# Substitutions in a minibinder against a Streptomyces PD(D/E)XK protein

The target is a PD(D/E)XK endonuclease domain-containing protein from Streptomyces.

Target sequence: MTSFQQRKAIGDAHERYVAEQLAGRGWEVDFWGQGQLSRALQCALRKTGSSIRWFPDLIAAKAKDLVLIDCKGGMTSRQTGRHAVERAAVVAHLQLVAWTQLPVYYVFDGLDARSPYDVLVAGQKGPHSIAGSGAPYVLISTQGARHFDDLFGTPDVAQLDIAS

Starting binder sequence: MPKNLTLPQFKFAVSMLIIQDISDYLLRVAREQLAAENPDKDAMREAHDTMKQLVKFYKYITKKYGSTDKKVEKSLNEASKEVDEIAKKILG

The two are predicted to dock like this:
């Protein structure tokens, strides 16, 4: 299994886990992404330079609230205590918030949540781009992350346990 | 986005934004080839074929969600016609 295949597997598992955690809190969750597009349309979208190409992984709805969630599995170092997000993605997600008027959250390992604004104001530019990739990152401390329950509520199972 | 949108309505709206952005890009590529001294025929062929896929994708999305967007539809049809006309001039 290649390094890319391992990172994709970690990301896919985390995305499913986040969706399950949202569903357990009463959110209707849909996996939205570029998967509905043909390869040619995906390539064209990437070439547009439009922020919509960075559209987040999940669309979640509860009552009248809609939230966009980008899952960042495997993007957290316990050794350094920091989360990593691509800088171009942060810029695009801020533009997406302005366009849609919907909140965007990154959800990292351990259900640590941050907005693109949190990353913009509290993040630090990574010391170097990763060799071969050339993509700059923004690093933000794992301390100060918003509690997932404060943003999305508590699990329905926990409420049932309290009631019983 | 308005608080009254359902999730399918929101997904439809996002799809329309994607279609418009891709349409604008493909039209720009075609116009660049029309203006070039040495048009890139491979780029023109790719843009033409991709525009046809985009028109099919619009029809798929409108059927899937039971909705249309008249502004996007008009813009897409106009762009598709212009890309077709440019492709005929450059590719024969």
């Amino acid at each position: 299994m290649t390094s890319f295949q391992q990172r994709k597997a970690i990301g896919d598992a985390h995305e499913r886990y986040v969706a399950e955690q949202l569903a357990g809190r009463g959110w209707e969750v849909d996996f939205w992404g570029q998967g509905q597009l043909s390869r040619a349309l995906q390539c064209a979208l990437r070439k547009t330079g439009s922020s919509i190409r960075w559209f987040p992984d999940l669309i979640a709805a509860k009552a009248k609230d809609l939230v966009l969630i980008d899952c960042k599995g495997g993007m957290t170092s316990r050794q350094t205590g920091r989360h990593a997000v691509e800088r171009a993605a942060v810029v695009a997600h801020l533009q997406l918030v302005a366009w849609t008027q919907l909140p965007v959250y990154y959800v990292f390992d351990g259900l640590d949540a941050r907005s693109p604004y949190d990353v913009l104001v509290a993040g630090q530019k990574g010391p170097h781009s990763i060799a071969g990739s050339g993509a700059p990152y923004v690093l933000i401390s794992t301390q100060g992350a918003r509690h997932f329950d404060d943003l999305f509520g508590t699990p329905d199972v926990a409420q049932l346990d309290i009631a019983s | 986005m308005p608080k009254n949108l359902t999730l399918p309505q929101f997904k439809f709206a996002v799809s329309m934004l994607i279609i418009q952005d891709i349409s604008d890009y493909l039209l720009r590529v075609a116009r660049e080839q029309l203006a070039a001294e040495n048009p890139d025929k491979d780029a023109m062929r790719e843009a033409h074929d991709t525009m046809k896929q985009l028109v099919k994708f619009y029809k798929y999305i409108t059927k899937k969600y039971g909705s249309t967007d008249k502004k996007v539809e008009k813009s897409l049809n106009e762009a598709s016609k212009e890309v077709d006309e440019i492709a005929k001039k450059i590719l024969g």

Every structure and binding outcome here comes from computation rather than experiment.

## L17E

Q: Binder L17, in helix 1, only grazes target I52. True or false: relative to the starting design, our first reference, L17E is predicted to favor binding?

A: True, by a large margin, and this candidate becomes the reference. E17 rests against target I52 and W99, and binder M1 also reaches W99. The site may suit a flexible side chain whose carbons cover nonpolar surface while its charged tip stays in water.

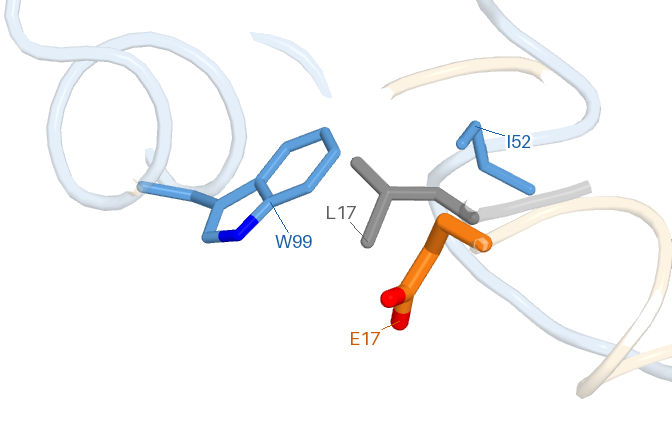
L17E beside target I52 and W99, with the old side chain gray, the new one orange and target residues blue. The close-ups each come from a single predicted structure, whose polar contacts are dashed; the text follows the consensus of the predictions, so the two can differ.

## F10M

Q: Binder F10, in helix 1, nestles among target F55, I59, L66, L68, T100 and L102. Claim: the F10M candidate is a better predicted binder than the reference. Agree or disagree?

A: Disagree; it is predicted to bind worse, so F10 stays. Methionine reaches only target L102. Although hydrophobic, its slender chain probably cannot fill this patch as a broad aromatic ring does.

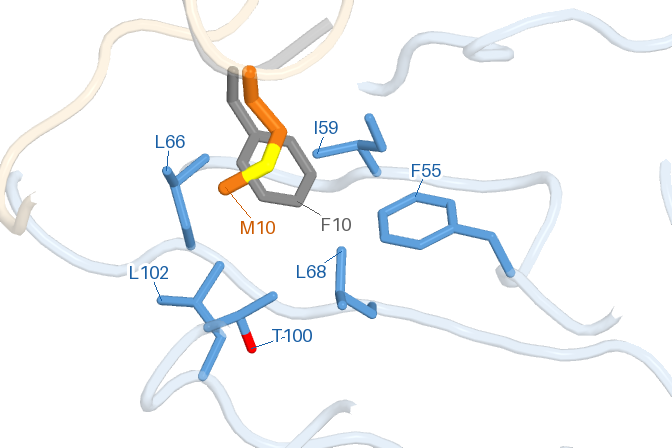
F10M with target F55, I59, L66, L68, T100 and L102.

## E17K/I18L/Y60K

Q: Binder E17 touches target I52 and W99, and binder I18 meets target W32, L37, L45 and I52. In helix 2, binder Y60 skims target Q36. Is the E17K/I18L/Y60K candidate predicted to bind more tightly than the reference?

A: Yes, and it becomes the reference. K17 keeps the same partners, L18 keeps all but target W32, and K60 still hardly reaches target Q36. Binder K11 gains a hydrogen bond to the backbone of target F31, while binder K64 loses one to Q36. Because the substitutions arrive together, none can take the credit alone.

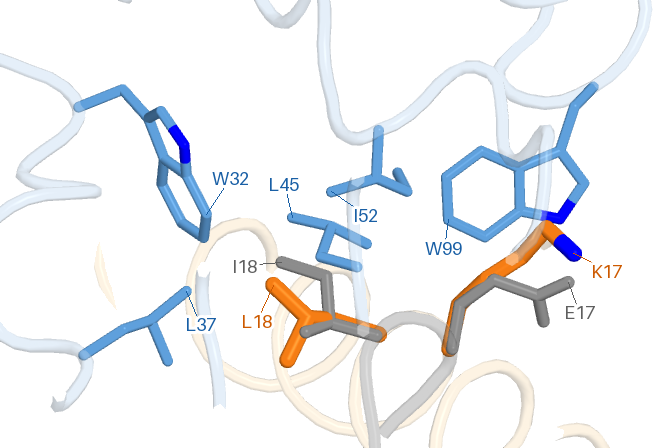
I18L and E17K with target W32, L37, L45, I52 and W99.

## Y25E

Q: Binder Y25, in helix 1, lies against A44, K47 and T48 of a target helix. Would Y25E be expected to raise or lower binding relative to the reference?

A: Neither; predicted binding is about the same, and Y25 is kept. Glutamate still touches target K47 and T48 but leaves A44, which suggests that the aromatic ring is dispensable here.

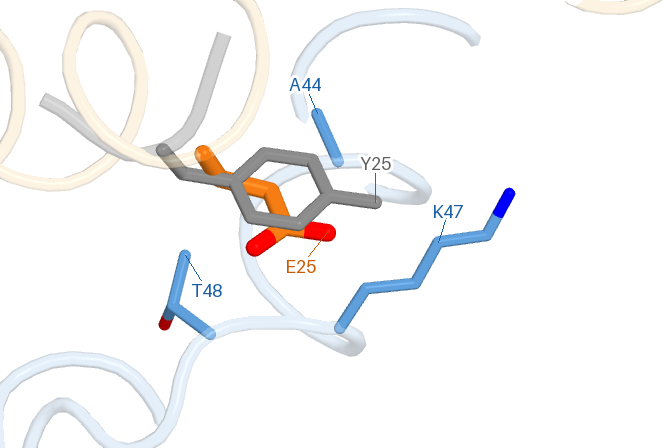
Y25E with target A44, K47 and T48.

## K11M

Q: Binder K11, in helix 1, forms a salt bridge with target D30, hydrogen-bonds to the F31 backbone and leans on D30, W32 and I59. Does K11M improve predicted binding, or is it a liability?

A: It is a liability, and the reference stands. Methionine preserves the packing, and binder L18 picks up target W32, but the salt bridge and hydrogen bond disappear. Lysine's charged tip seems to supply something that a nonpolar chain of similar size cannot.

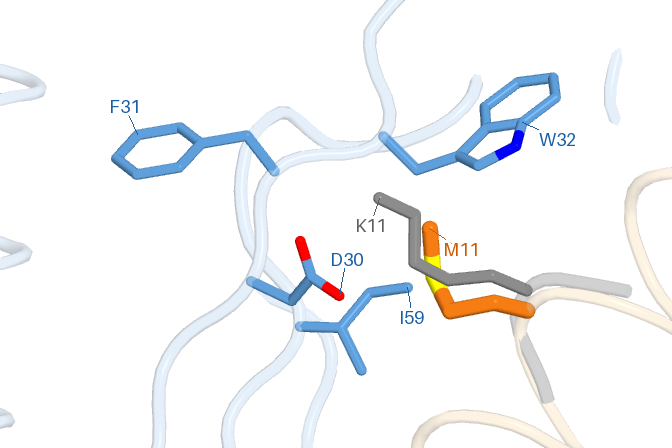
K11M with target D30, F31, W32 and I59.

## K11Y/L54M/F57W

Q: Binder K11 engages target D30, F31, W32 and I59. In helix 2, binder L54 touches target L41, and binder F57 covers target Q36, L37 and L41. True or false: K11Y/L54M/F57W would favor binding in the model?

A: False; predicted binding falls far below that of the reference, which is retained. Y11 hydrogen-bonds to target D30 and touches I59, but lacks the salt bridge and backbone bond. M54 keeps target L41, while W57 loses target Q36. Binder L18 gains target W32, but binder L7 parts from target E28, D30 and I59. Disruption around binder positions 7 and 11 is a plausible cause, though the helix 2 substitutions may contribute.

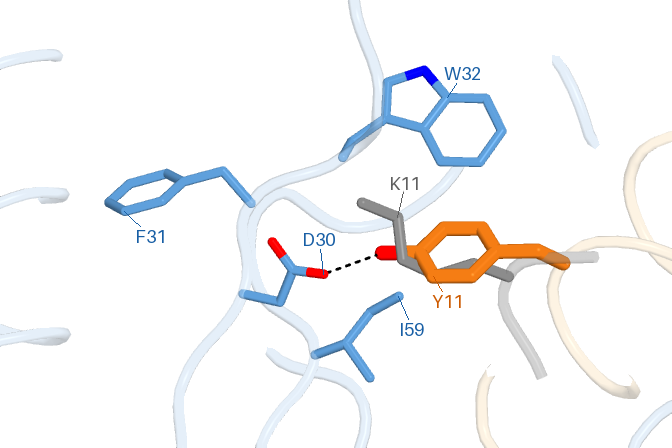
K11Y with target D30, F31, W32 and I59.

## K17Y

Q: Binder K17 lies across target I52 and W99. Claim: the K17Y candidate is expected to bind better than the reference. Agree or disagree?

A: Disagree; it is expected to bind worse, so K17 remains. Tyrosine keeps target W99 but loses I52, although binder K64 regains its hydrogen bond to target Q36. Glutamate and lysine both span I52 and W99 despite their opposite charges, so flexible reach may matter more than the sign of the charge.

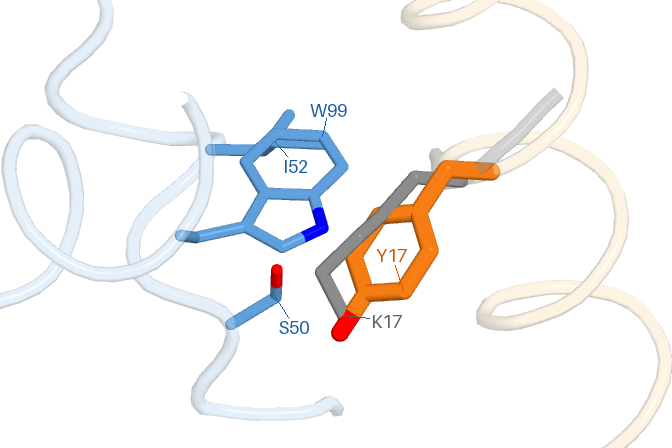
K17Y with target S50, I52 and W99.

## K11W/V14I/S15I

Q: Along helix 1, binder K11 engages target D30, F31, W32 and I59, binder V14 sits against target W32, I52, F55 and W99, and binder S15 just brushes W32. Is the K11W/V14I/S15I candidate predicted to bind more tightly than the reference?

A: No; computed binding is far weaker, and the candidate is set aside. W11 hydrogen-bonds to target D30 and spreads over D30, F31, W32, F55 and I59. I14 keeps valine's partners, binder I15 and L18 meet target W32, and binder L7 loses target D30. The added packing may fail to repay the loss of lysine's salt bridge and backbone bond, but the individual effects cannot be separated.

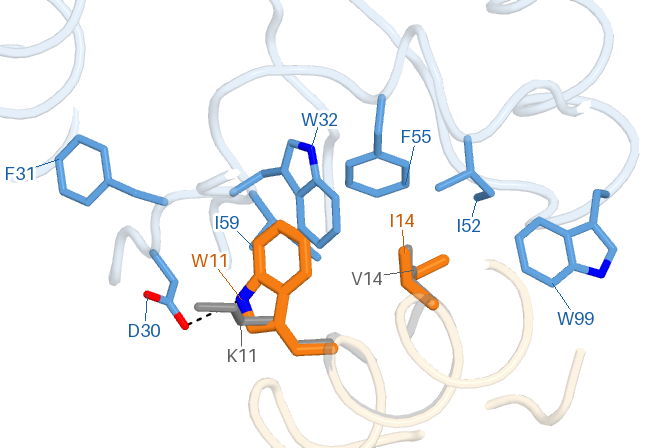
K11W and V14I with target D30, F31, W32, I52, F55, I59 and W99.

## L7I

Q: Binder L7, in helix 1, rests on the target's strands at E28, D30, I59 and A61. Would L7I be expected to raise or lower binding relative to the reference?

A: Raise it, most likely, and this candidate becomes the reference. Isoleucine keeps those partners and adds target A60. Binder K11 stops packing against target D30 but keeps the salt bridge. Branching closer to the backbone probably gives a closer fit to the strand surface.

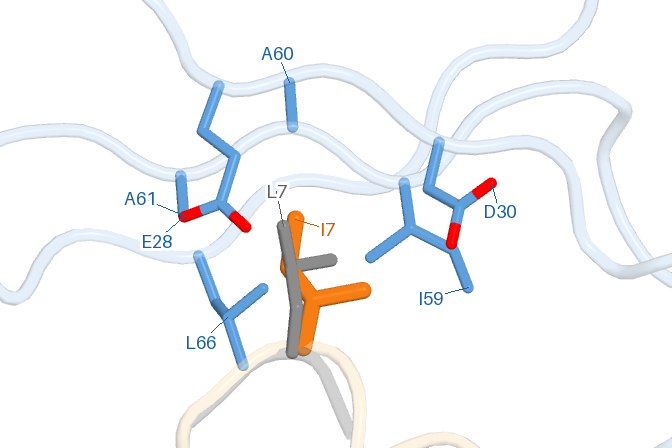
L7I with target E28, D30, I59, A60, A61 and L66.

## K3E

Q: Binder K3, in the N-terminal loop, makes no lasting contact with the target. Does K3E improve modelled binding, or is it a liability?

A: Neither; it is about neutral, and K3 stays. Glutamate finds no steady partner either, which likely explains why reversing the charge matters so little.

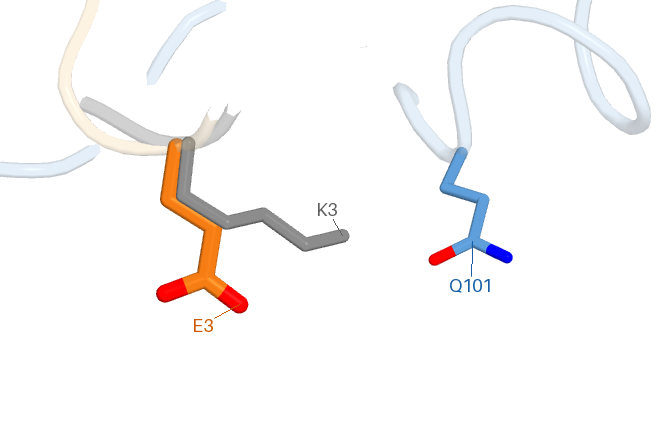
K3E with target Q101.

## D21Q/I22R/T50M

Q: In helix 1, binder D21 hydrogen-bonds to target S50, and binder I22 presses on target L41 and L45. In helix 2, binder T50 touches target A40. True or false: D21Q/I22R/T50M is predicted to favor binding?

A: False; the prediction is far worse, and the reference holds. The candidate cannot be placed reliably on the target, so there are no new contacts to interpret. Putting arginine's charge against the target's leucines could be costly, but that substitution is not tested alone.

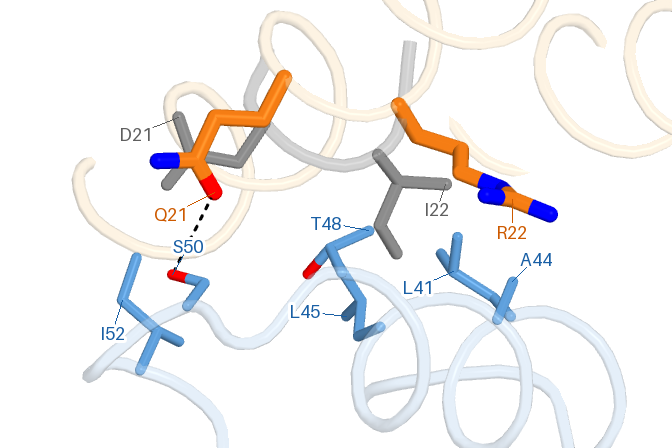
I22R and D21Q with target L41, A44, L45, T48, S50 and I52.

## D21V

Q: Binder D21 touches and hydrogen-bonds to S50 in a target loop. Claim: the D21V candidate is a better predicted binder than the reference. Agree or disagree?

A: Disagree; it is about equal, and D21 is kept. Valine trades target S50 for T48. Binder T50 gains target L41, while binder L18 loses target L45 and I52. Either the hydrogen bond contributes little, or the gains and losses roughly cancel.

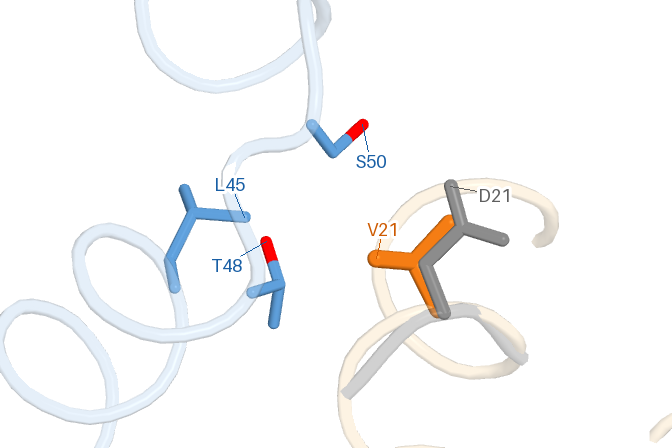
D21V with target L45, T48 and S50.

## K11G

Q: Binder K11 pairs with target D30, bonds to the F31 backbone and lies along W32 and I59. Is the K11G candidate expected to bind more tightly than the reference?

A: No; predicted binding is much weaker, so K11 stays. Glycine scarcely reaches target I59. Binder V14 and K17 lose target W99, and binder L18 exchanges target I52 for W32. Target D30 finds a salt bridge with binder K64 and a hydrogen bond with binder Y65, apparently without making up the loss. Glycine removes both lysine's charge and its packing, and may also loosen the helix.

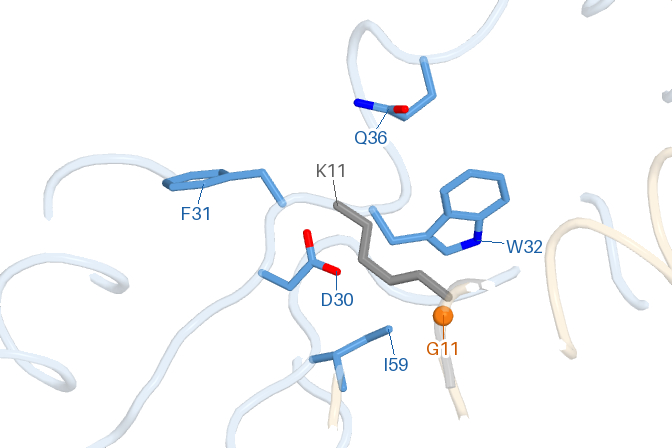
K11G with target D30, F31, W32, Q36 and I59.

## I61K

Q: Binder I61, in helix 2, makes only glancing contact with target Q36. Would I61K be expected to raise or lower binding?

A: Neither; it would likely leave binding unchanged, and the reference carries on. Lysine forms a hydrogen bond with target Q36. Such a bond may earn little because both groups could otherwise bond to water.

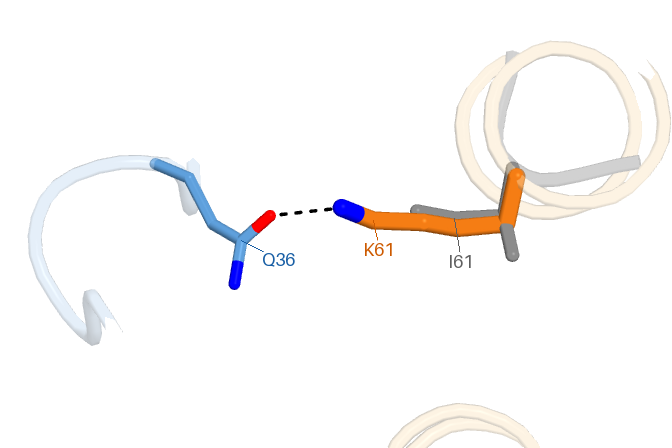
I61K with target Q36.

## I7H

Q: Binder I7 fits against target E28, D30, I59, A60 and A61. Does I7H improve predicted binding over the reference, or is it a liability?

A: It is a liability, and I7 is retained. Histidine keeps target E28, I59 and A61 but loses D30 and A60, while binder F57 lets go of target Q36. A flat, polar ring seems to follow this surface less well than a branched aliphatic chain.

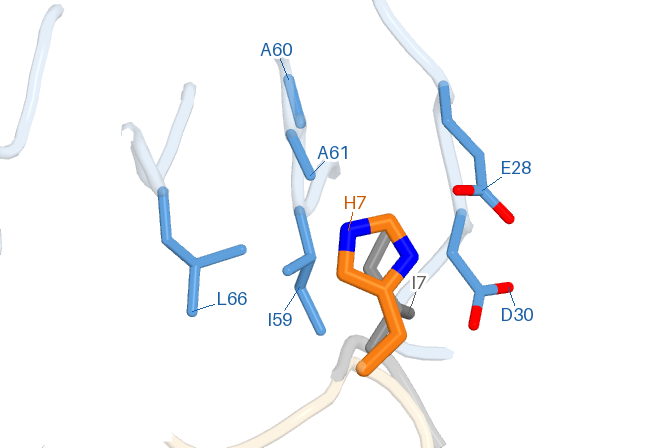
I7H with target E28, D30, I59, A60, A61 and L66.

## L18Y

Q: Binder L18, in helix 1, sits among target L37, L45 and I52. True or false: relative to the reference, L18Y is predicted to favor binding?

A: False; it is predicted to disfavor binding, so L18 stays. Tyrosine keeps those partners, adds packing and hydrogen bonds with target W32 and Q34, and bonds to the I52 backbone. These contacts do not explain the decline, though crowding or the cost of burying a hydroxyl might.

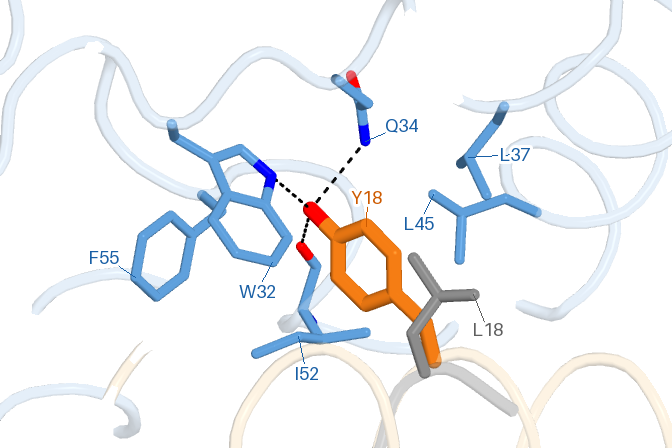
L18Y with target W32, Q34, L37, L45, I52 and F55.

## L7I/L17K/I18L/Y60K

The best candidate overall carries L7I/L17K/I18L/Y60K relative to the start. It is predicted to bind far better than the starting design, and its interface is modelled with confidence.

Final binder sequence: MPKNLTIPQFKFAVSMKLIQDISDYLLRVAREQLAAENPDKDAMREAHDTMKQLVKFYKKITKKYGSTDKKVEKSLNEASKEVDEIAKKILG

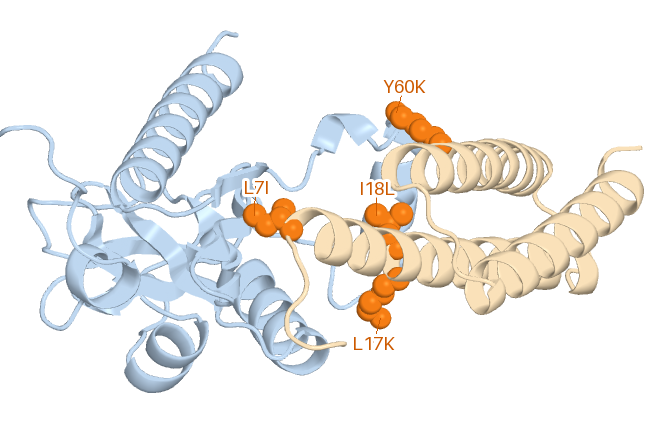
The whole final complex, with the target pale blue, the binder pale orange and the side chains that differ from the start as orange spheres.

## What this target wants from a binder

Q: Which features do the predictions favor?

A: Binder helix 1 carries most of the interface. The predictions favor isoleucine at position 7 against the target's strands, phenylalanine at 10 in the hydrophobic patch around target F55 and L68, and lysine at 11 to engage target D30 and the F31 backbone. At 17 they favor a flexible, charged side chain spanning target I52 and W99. Binder V14, L18 and I22 extend the nonpolar face, and L54 and F57 of helix 2 cover target L41, though of these only position 18 is varied alone.

Q: What do they suggest avoiding?

A: Every candidate that replaces binder K11 has weaker predicted binding, as do those with histidine at 7, methionine at 10, or tyrosine at 17 or 18. The combination D21Q/I22R/T50M is also strongly disfavored. Binder positions 3, 21, 25 and 61 tolerate the single substitutions tried, without benefit. Extra bulk or hydrogen bonds do not reliably help: the predictions favor well-fitted nonpolar side chains alongside the lysine that pairs with target D30.